Binding a STAS Domain-Containing Protein with a Nanobody

The target is a STAS domain-containing protein from Alphaproteobacteria.

Target sequence: MGMKSDMAATVSLPPVLDITAAAPLAADLMAARGKDVSVDGSKVEKIGAQCIQVLLSAVATWVNDGMEFELARPSPVLVERLGIAGLEPANFSARNA

Starting nanobody, numbered sequentially along the chain: QLQLVETGGGLVKPGGSLRLSCVVSGFTVDDYALAWVRQAPGKELEWVSSIIALFGFTYYEDSVKGRFTISTDNAKNTLYLQMSSLKPEDTAVYYCARHEPSIGGLSYWGQGTQVTVSS

The two are predicted to dock like this:
């Protein structure tokens, strides 16, 4: 278990992550690229497939970069919507050993 | 030093096609989420389409879906909008734009390119 880095980035997910939020979400994530990132899912009340795809693509990017990615404090709605898509919060984790 | 230069506009009849280009200097098109926006005379700026080239995703406003295609060419550092089945309602100045992180919205720095669809 490592200590949280002062250079780590945080991206807070808005309550509504529909198709119109996909490009803004990608902009937030791409701005954090090159740093470990914690994505706070605590406020999510709605999420659509397009934003789930953005999050999955971001995880893959962090894995390829060798950087840490974490989906932190996923709301119950977020966990439920991920489950419908066959996913769980652990699918959005990338650790750099 | 950032420059976005839009070209490819013009006068076209309804049902016609145009390809808009946006040559980018100062950043790499594939490193950002990019967009086309437009402003018709006397109307507010309207989002048209976005692309996240790094992830391979494209998005379209409902009225242009199926008629417009957004794309990038990383070798030329250029963003494109292929427009077909053009309608008079598509008449506007078109700008390329960059999605900014957080509540930064869309940034556009070019002069735009005029598209006029008229009989």
């Amino acid at each position: 278990m490592g200590m949280k880095s002062d250079m780590a980035a945080t991206v807070s997910l808005p309550p509504v992550l529909d198709i119109t939020a996909a490009a803004p979400l990608a902009a937030d994530l791409m701005a954090a690229r090159g740093k470990d990132v914690s994505v706070d899912g605590s406020k999510v009340e709605k999420i659509g497939a397009q934003c789930i795809q953005v999050l999955l693509s971001a995880v893959a990017t962090w894995v390829n970069d060798g950087m840490e990615f974490e989906l932190a404090r996923p709301s119950p709605v977020l966990v439920e919507r991920l489950g419908i898509a066959g996913l769980e919060p652990a699918n959005f984790s990338a650790r750099n050993a | 030093q950032l420059q976005l230069v839009e070209t490819g506009g013009g006068l076209v009849k309804p049902g016609g096609s145009l390809r808009l280009s946006c040559v980018v200097s100062g950043f790499t098109v594939d490193d950002y989420a990019l967009a086309w926006v437009r402003q018709a005379p006397g109307k507010e700026l309207e989002w048209v389409s976005s692309i996240i080239a790094l992830f391979g995703f494209t998005y379209y406003e409902d009225s242009v879906k199926g008629r417009f295609t957004i794309s990038t060419d990383n070798a030329k550092n250029t963003l494109y909008l292929q427009m077909s089945s053009l309608k008079p309602e598509d008449t506007a100045v078109y700008y390329c734009a960059r999605h900014e992180p957080s509540i930064g919205g869309l940034s556009y720095w070019g002069q735009g390119t005029q598209v006029t669809v008229s009989s």

Every structure and outcome here reflects a computed view of the interface, not a laboratory measurement.

Step 1 changes the binder's aspartate 30 to asparagine in CDR1, and isoleucine 103 to lysine and serine 107 to glycine in CDR3. Asp30 grazes target Met30; the others make no lasting contact. Given these mutations, predicted binding drops sharply, and the starting design remains the reference, the best so far. No reliable binding pose emerges, which such sparse contacts do not explain.

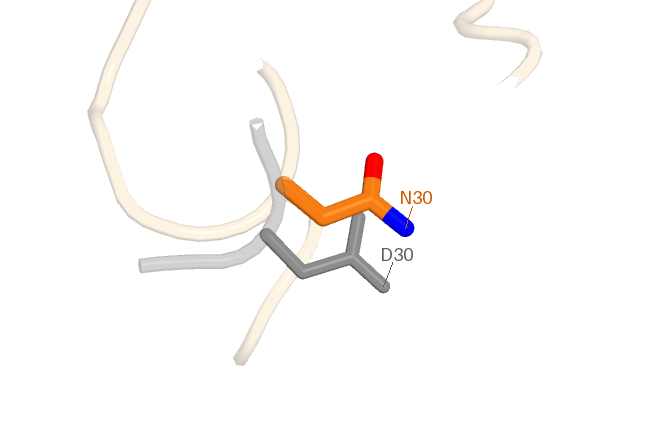
Aspartate 30 to asparagine, with the old side chain gray and the new orange; target residues, blue in close-ups, are too distant to appear. Here and below, any dashes link polar atoms that lie close in one sampled model; some don't hold up in repeat predictions, and the text doesn't count them.

Step 2 changes aspartate 30 to valine and aspartate 31 to methionine in CDR1, and phenylalanine 55 to asparagine in CDR2. Both aspartates brush target Met30, while Phe55 rests against target Ala26, Val54, Ser57 and Ala58. Under these mutations, modelled affinity goes down steeply. The binder's placement becomes uncertain. A small polar group probably suits that largely nonpolar patch poorly, though its effect is not isolated.

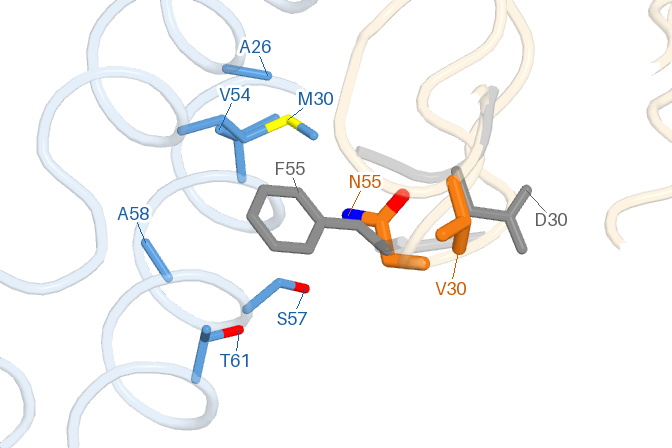
Phenylalanine 55 to asparagine and aspartate 30 to valine, overlaid on the earlier pose, with target Ala26, Met30, Val54 and Ala58.

Step 3 changes tyrosine 59 to tryptophan in CDR2, where the tyrosine lies against target Ile19, Ala22 and Gln50. In silico, affinity declines far below the reference. No convincing complex forms, perhaps because the larger double ring cannot fit against these helical residues.

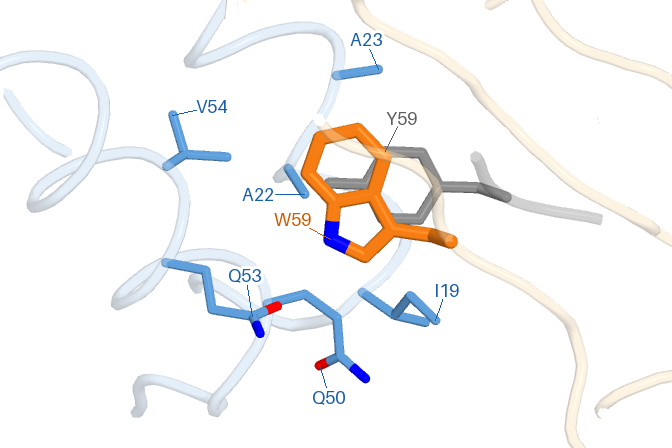
Tyrosine 59 to tryptophan, with target Ile19, Ala22 and Gln50.

Step 4 combines phenylalanine 55 to asparagine and phenylalanine 57 to leucine in CDR2 with proline 101 to glycine in CDR3. Phe55 covers the patch around target Ala26, Phe57 meets target Gln53 and Val54, and Pro101 meets target Asp28 and Ala31. Basically, the combination pushes predicted binding far downward. The pose is unresolved. Asn55, shared with step 2, is a plausible cause.

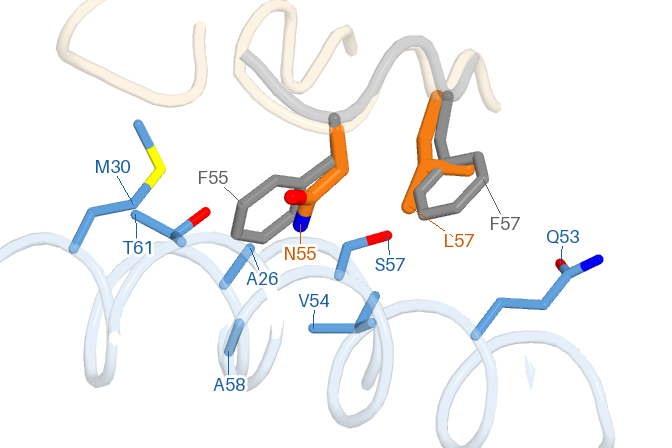
Phenylalanine 55 to asparagine and phenylalanine 57 to leucine, overlaid on the earlier pose, with target Ala26, Gln53, Val54 and Ser57.

Step 5 changes only proline 101 to glycine, removing the ring that leans on target Asp28 and Ala31. Predicted binding rises, and this variant becomes the reference. Gly101 just skims target Pro24, Ala27 and Asp28, but binder Ala33 now meets target Ala23, binder His99 reaches target Pro24, and the binder's Ser102 side chain hydrogen-bonds to target Asp28. Glycine's flexibility and small size probably let the loop settle against the helix.

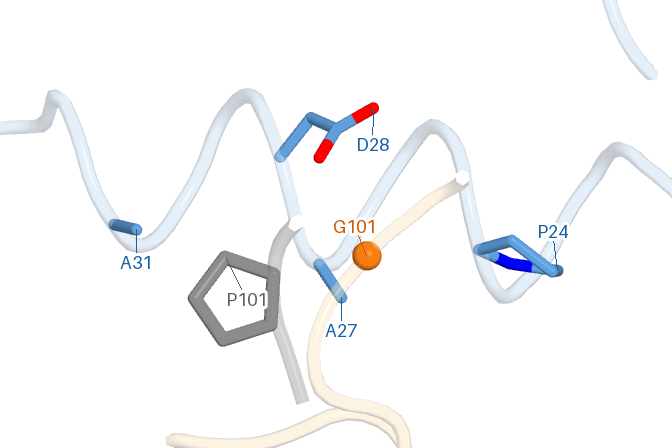
Proline 101 to glycine, with target Pro24, Ala27, Asp28 and Ala31.

Step 6 changes serine 102 to alanine in CDR3. The serine hydrogen-bonds to target Asp28 through both backbone and side chain. Under this mutation, computed affinity holds steady, and the reference keeps serine. Alanine retains the backbone bond, so the hydroxyl apparently adds little.

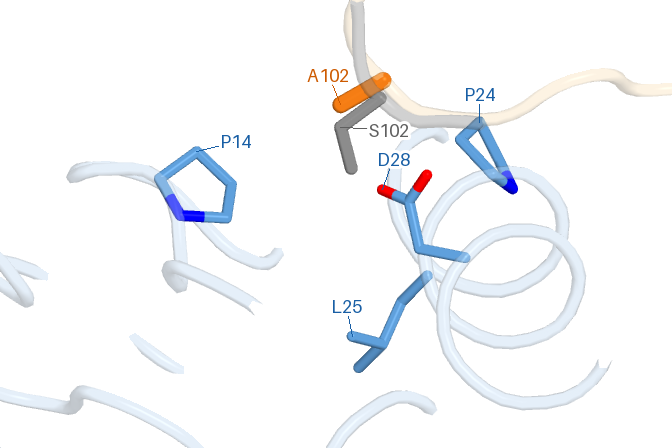
Serine 102 to alanine, with target Pro14, Pro24, Leu25 and Asp28.

Step 7 changes phenylalanine 57 to leucine. In the reference, the ring contacts target Gln53, Val54 and Ser57. In silico, affinity improves, and Leu57 joins Gly101 in a new reference. Leucine keeps the contacts with target Gln53 and Val54, while binder Tyr59 gains a hydrogen bond to the backbone of target Gln50. A smaller hydrophobic side chain may let CDR2 seat better. Both retained mutations were present in step 4, showing how a combination can hide useful changes.

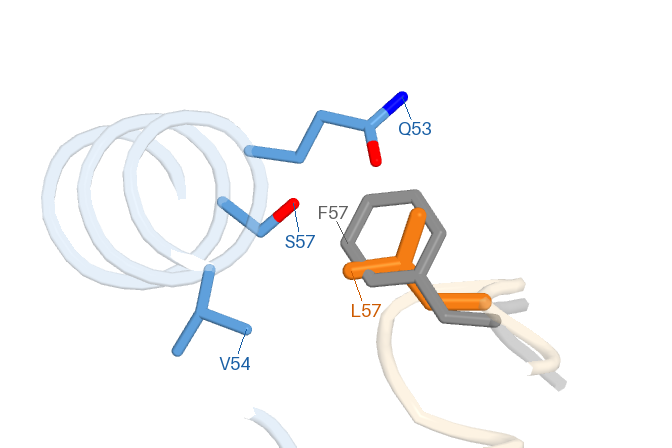
Phenylalanine 57 to leucine, with target Gln53, Val54 and Ser57.

Step 8 changes glycine 101 to alanine, where the glycine lightly touches target Pro24, Ala27 and Asp28. The added methyl group pushes expected binding strongly downward. Ala101 grazes target Ala27, Asp28 and Ala31, and binder Ser102 loses its side-chain bond to target Asp28. Since that bond seemed dispensable in step 6, its loss more likely signals a shifted loop than causes the decline.

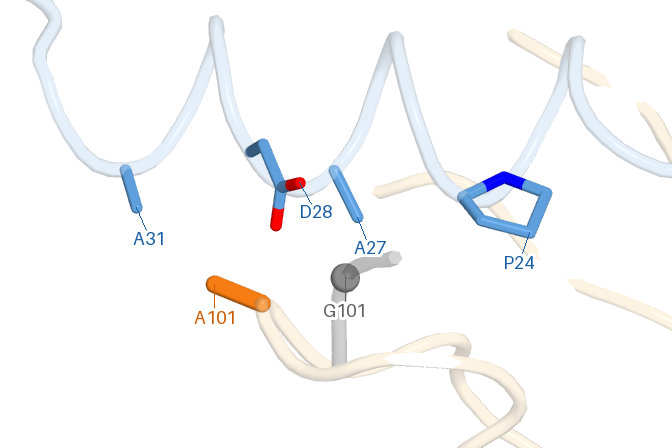
Glycine 101 to alanine, with target Pro24, Ala27, Asp28 and Ala31.

Step 9 changes phenylalanine 55 to histidine, replacing the ring that spans target Ala26, Val54, Ser57 and Ala58. Given this mutation, predicted binding drops heavily. No dependable pose remains. Histidine is aromatic but smaller and more polar, suggesting that this patch needs hydrophobic surface more than just a ring.

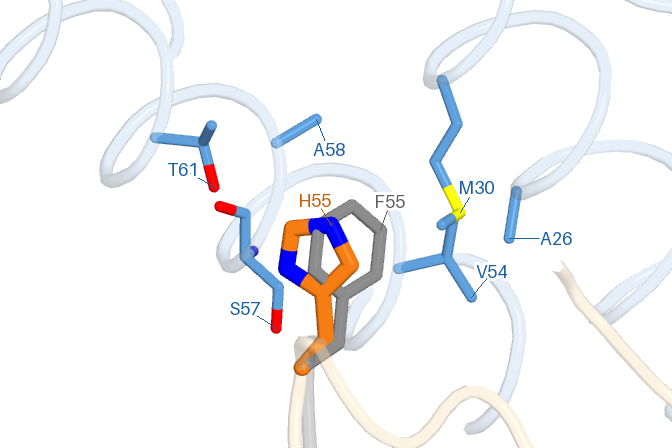
Phenylalanine 55 to histidine, overlaid on the earlier pose, with target Ala26, Val54, Ser57 and Ala58.

Step 10 changes alanine 33 to methionine in CDR1, and isoleucine 52 to tyrosine and phenylalanine 55 to leucine in CDR2. Ala33 brushes target Ala23 and Met30, Ile52 sits on target Ala23 and Ala26, and Phe55 covers the adjoining patch. Under these mutations, modelled affinity goes down greatly. The binder cannot be placed with confidence. Crowding at positions 33 and 52 or reduced coverage at 55 could each be responsible.

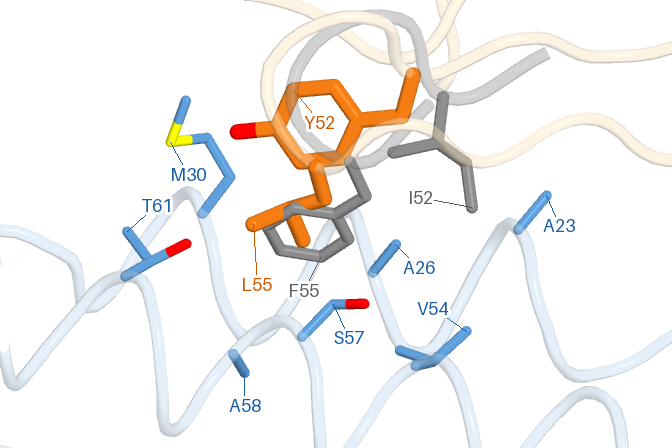
Phenylalanine 55 to leucine and isoleucine 52 to tyrosine, with target Ala23, Ala26, Met30 and Val54.

Step 11 returns glycine 101 to proline, at the light contact with target Pro24, Ala27 and Asp28. In silico, affinity declines relative to the reference. Proline again presses on target Asp28 and Ala31, and binder Ser102 loses its side-chain hydrogen bond. Proline costs less than alanine did, so bulk alone is no explanation; the loop may favor a backbone shape that glycine adopts most easily.

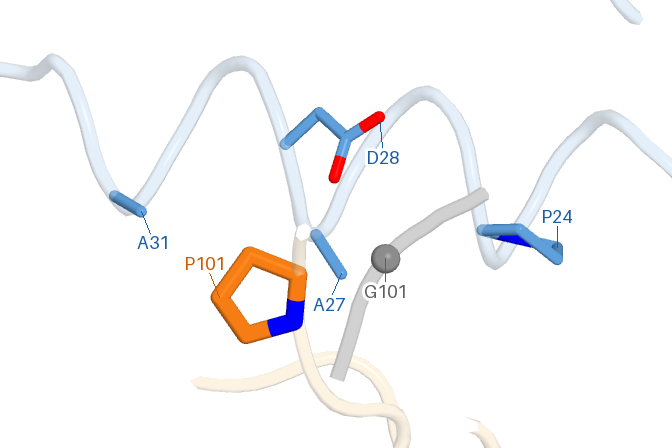
Glycine 101 to proline, with target Pro24, Ala27, Asp28 and Ala31.

Step 12 changes glycine 104 to aspartate, at a CDR3 position with no persistent target contact. Basically, this moves predicted binding nowhere, and the reference stands. The aspartate also stays clear of the target, which probably explains why its charge is tolerated.

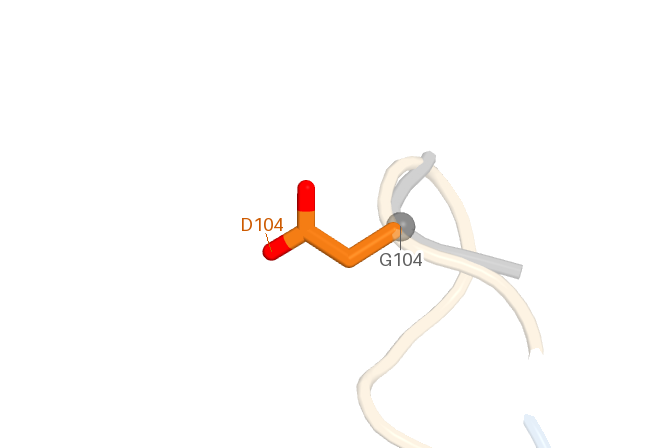
Glycine 104 to aspartate, with no target residue near enough to show.

Step 13 changes aspartate 30 to serine, leucine 57 to phenylalanine and glycine 101 to proline. Asp30 now has no stable contact, Leu57 meets target Gln53 and Val54, and Gly101 skims the helix around target Ala27. Given these mutations, computed binding drops sharply. No trustworthy pose appears. Undoing both earlier gains probably contributes, but the starting design held a pose with Phe57 and Pro101, so Ser30 may matter too.

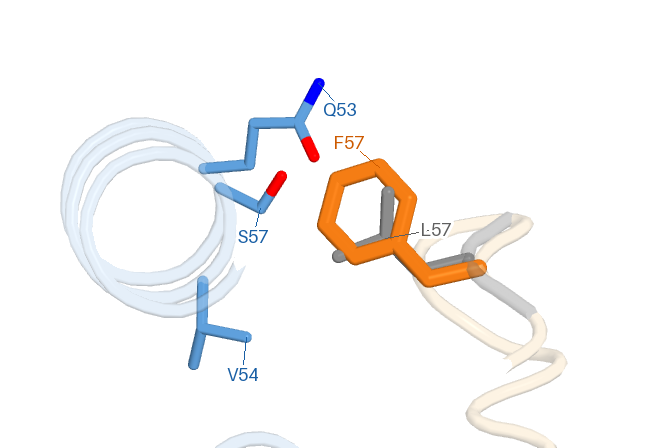
Leucine 57 to phenylalanine, with target Gln53, Val54 and Ser57.

Step 14 changes histidine 99 to phenylalanine in CDR3, where the histidine lies against target Ala23 and Pro24. Under this mutation, predicted affinity goes down a long way. Phenylalanine touches the same residues, so the contacts do not explain the result. Histidine's smaller ring or polar nitrogens may help support the loop.

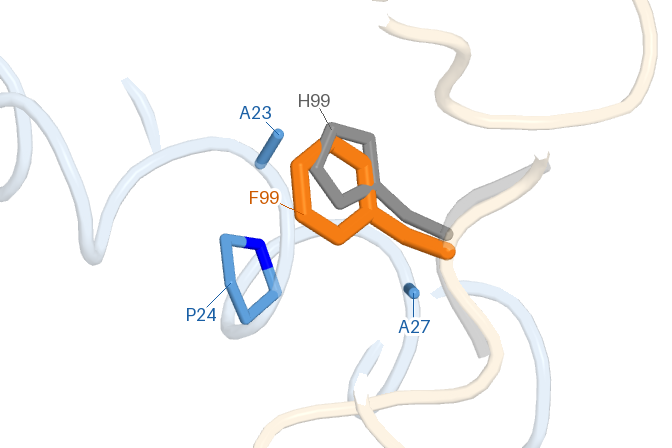
Histidine 99 to phenylalanine, with target Ala23, Pro24 and Ala27.

Step 15 changes glutamate 100 to methionine in CDR3. The glutamate makes only glancing contact with target Ala27 and Asp28. In silico, affinity is on par with the reference, which is kept. Methionine brushes only target Ala27, and the position seems too peripheral for its charge to matter much.

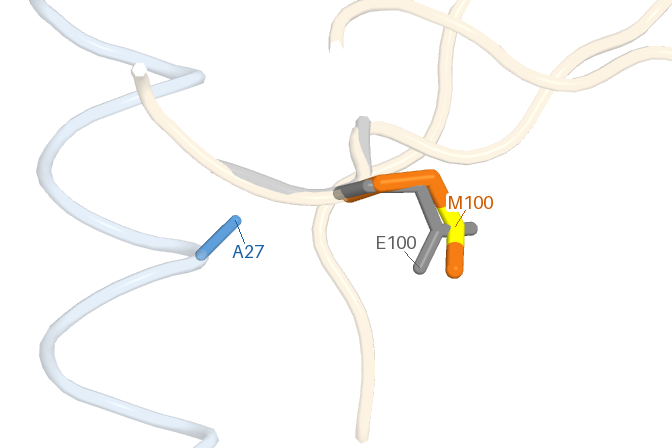
Glutamate 100 to methionine, with target Ala27.

Step 16 changes aspartate 30 to glutamate, tyrosine 59 to leucine and glycine 104 to aspartate. Only Tyr59 steadily engages the target, contacting its Ile19, Ala22 and Gln50 and hydrogen-bonding to the Gln50 backbone. Together, the mutations push predicted binding upward, and all enter the reference. Leu59 gives up the hydrogen bond but keeps the packing and adds target Ala23. Binder Ile52 now rests on target Met30, which binder Glu30 also grazes. A compact side chain at 59 may fit the helices better, consistent with the tryptophan result. Still, although Asp104 was neutral alone, neither Leu59 nor Glu30 is tested separately, so the credit belongs to the set.

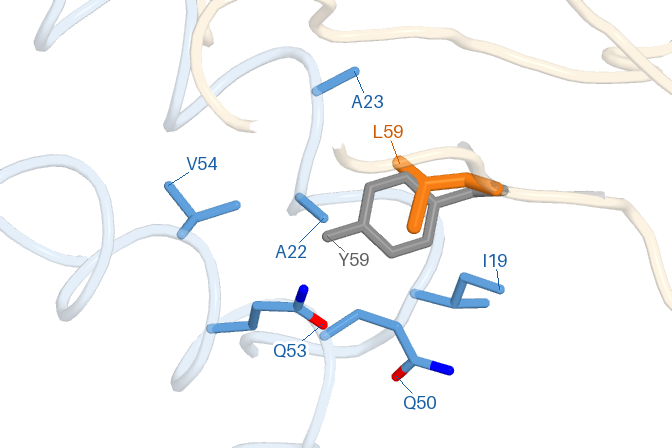
Tyrosine 59 to leucine, with target Ile19, Ala22, Ala23 and Gln50.

The best design overall is that of step 16, carrying Glu30, Leu57, Leu59, Gly101 and Asp104. Its predicted binding is far better than the start's, and its interface is modelled with confidence.

Final sequence: QLQLVETGGGLVKPGGSLRLSCVVSGFTVEDYALAWVRQAPGKELEWVSSIIALFGLTLYEDSVKGRFTISTDNAKNTLYLQMSSLKPEDTAVYYCARHEGSIDGLSYWGQGTQVTVSS

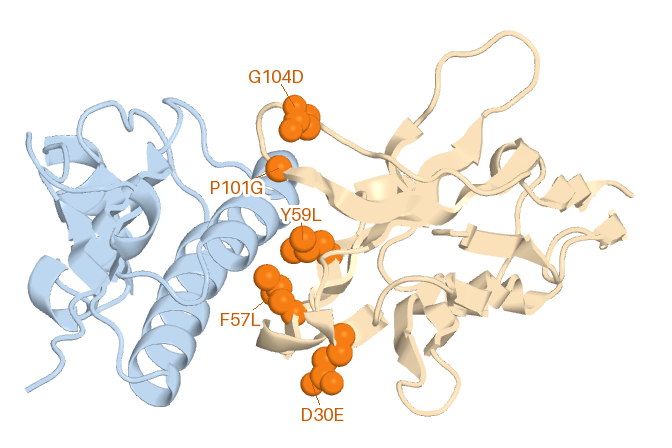
The final complex, with the target pale blue, the binder pale orange and side chains that differ from the start as orange spheres.

The predictions favor a binder that lays closely fitting hydrophobic side chains across the target's helices, mainly from CDR2. Binder Phe55 covers target Ala26, Val54, Ser57 and Ala58; binder Ile52 spans target Ala23, Ala26 and Met30; and binder Leu54 also meets that methionine. Leucine is preferred to phenylalanine at binder position 57, beside target Gln53, and suits position 59, beside target Ile19 and Ala22, at least in combination. Framework Trp47 adds contact with target Ile19 and Thr20, though it is never varied.

In CDR3, the predictions favor histidine at 99 against target Ala23 and Pro24, glycine at 101, and a backbone at 102 placed to hydrogen-bond with target Asp28. Binder positions 100, 102 and 104 tolerate the replacements tried. The changes to avoid, by these predictions, are a polar residue at 55, tryptophan at 59, phenylalanine at 99, and alanine or proline at 101.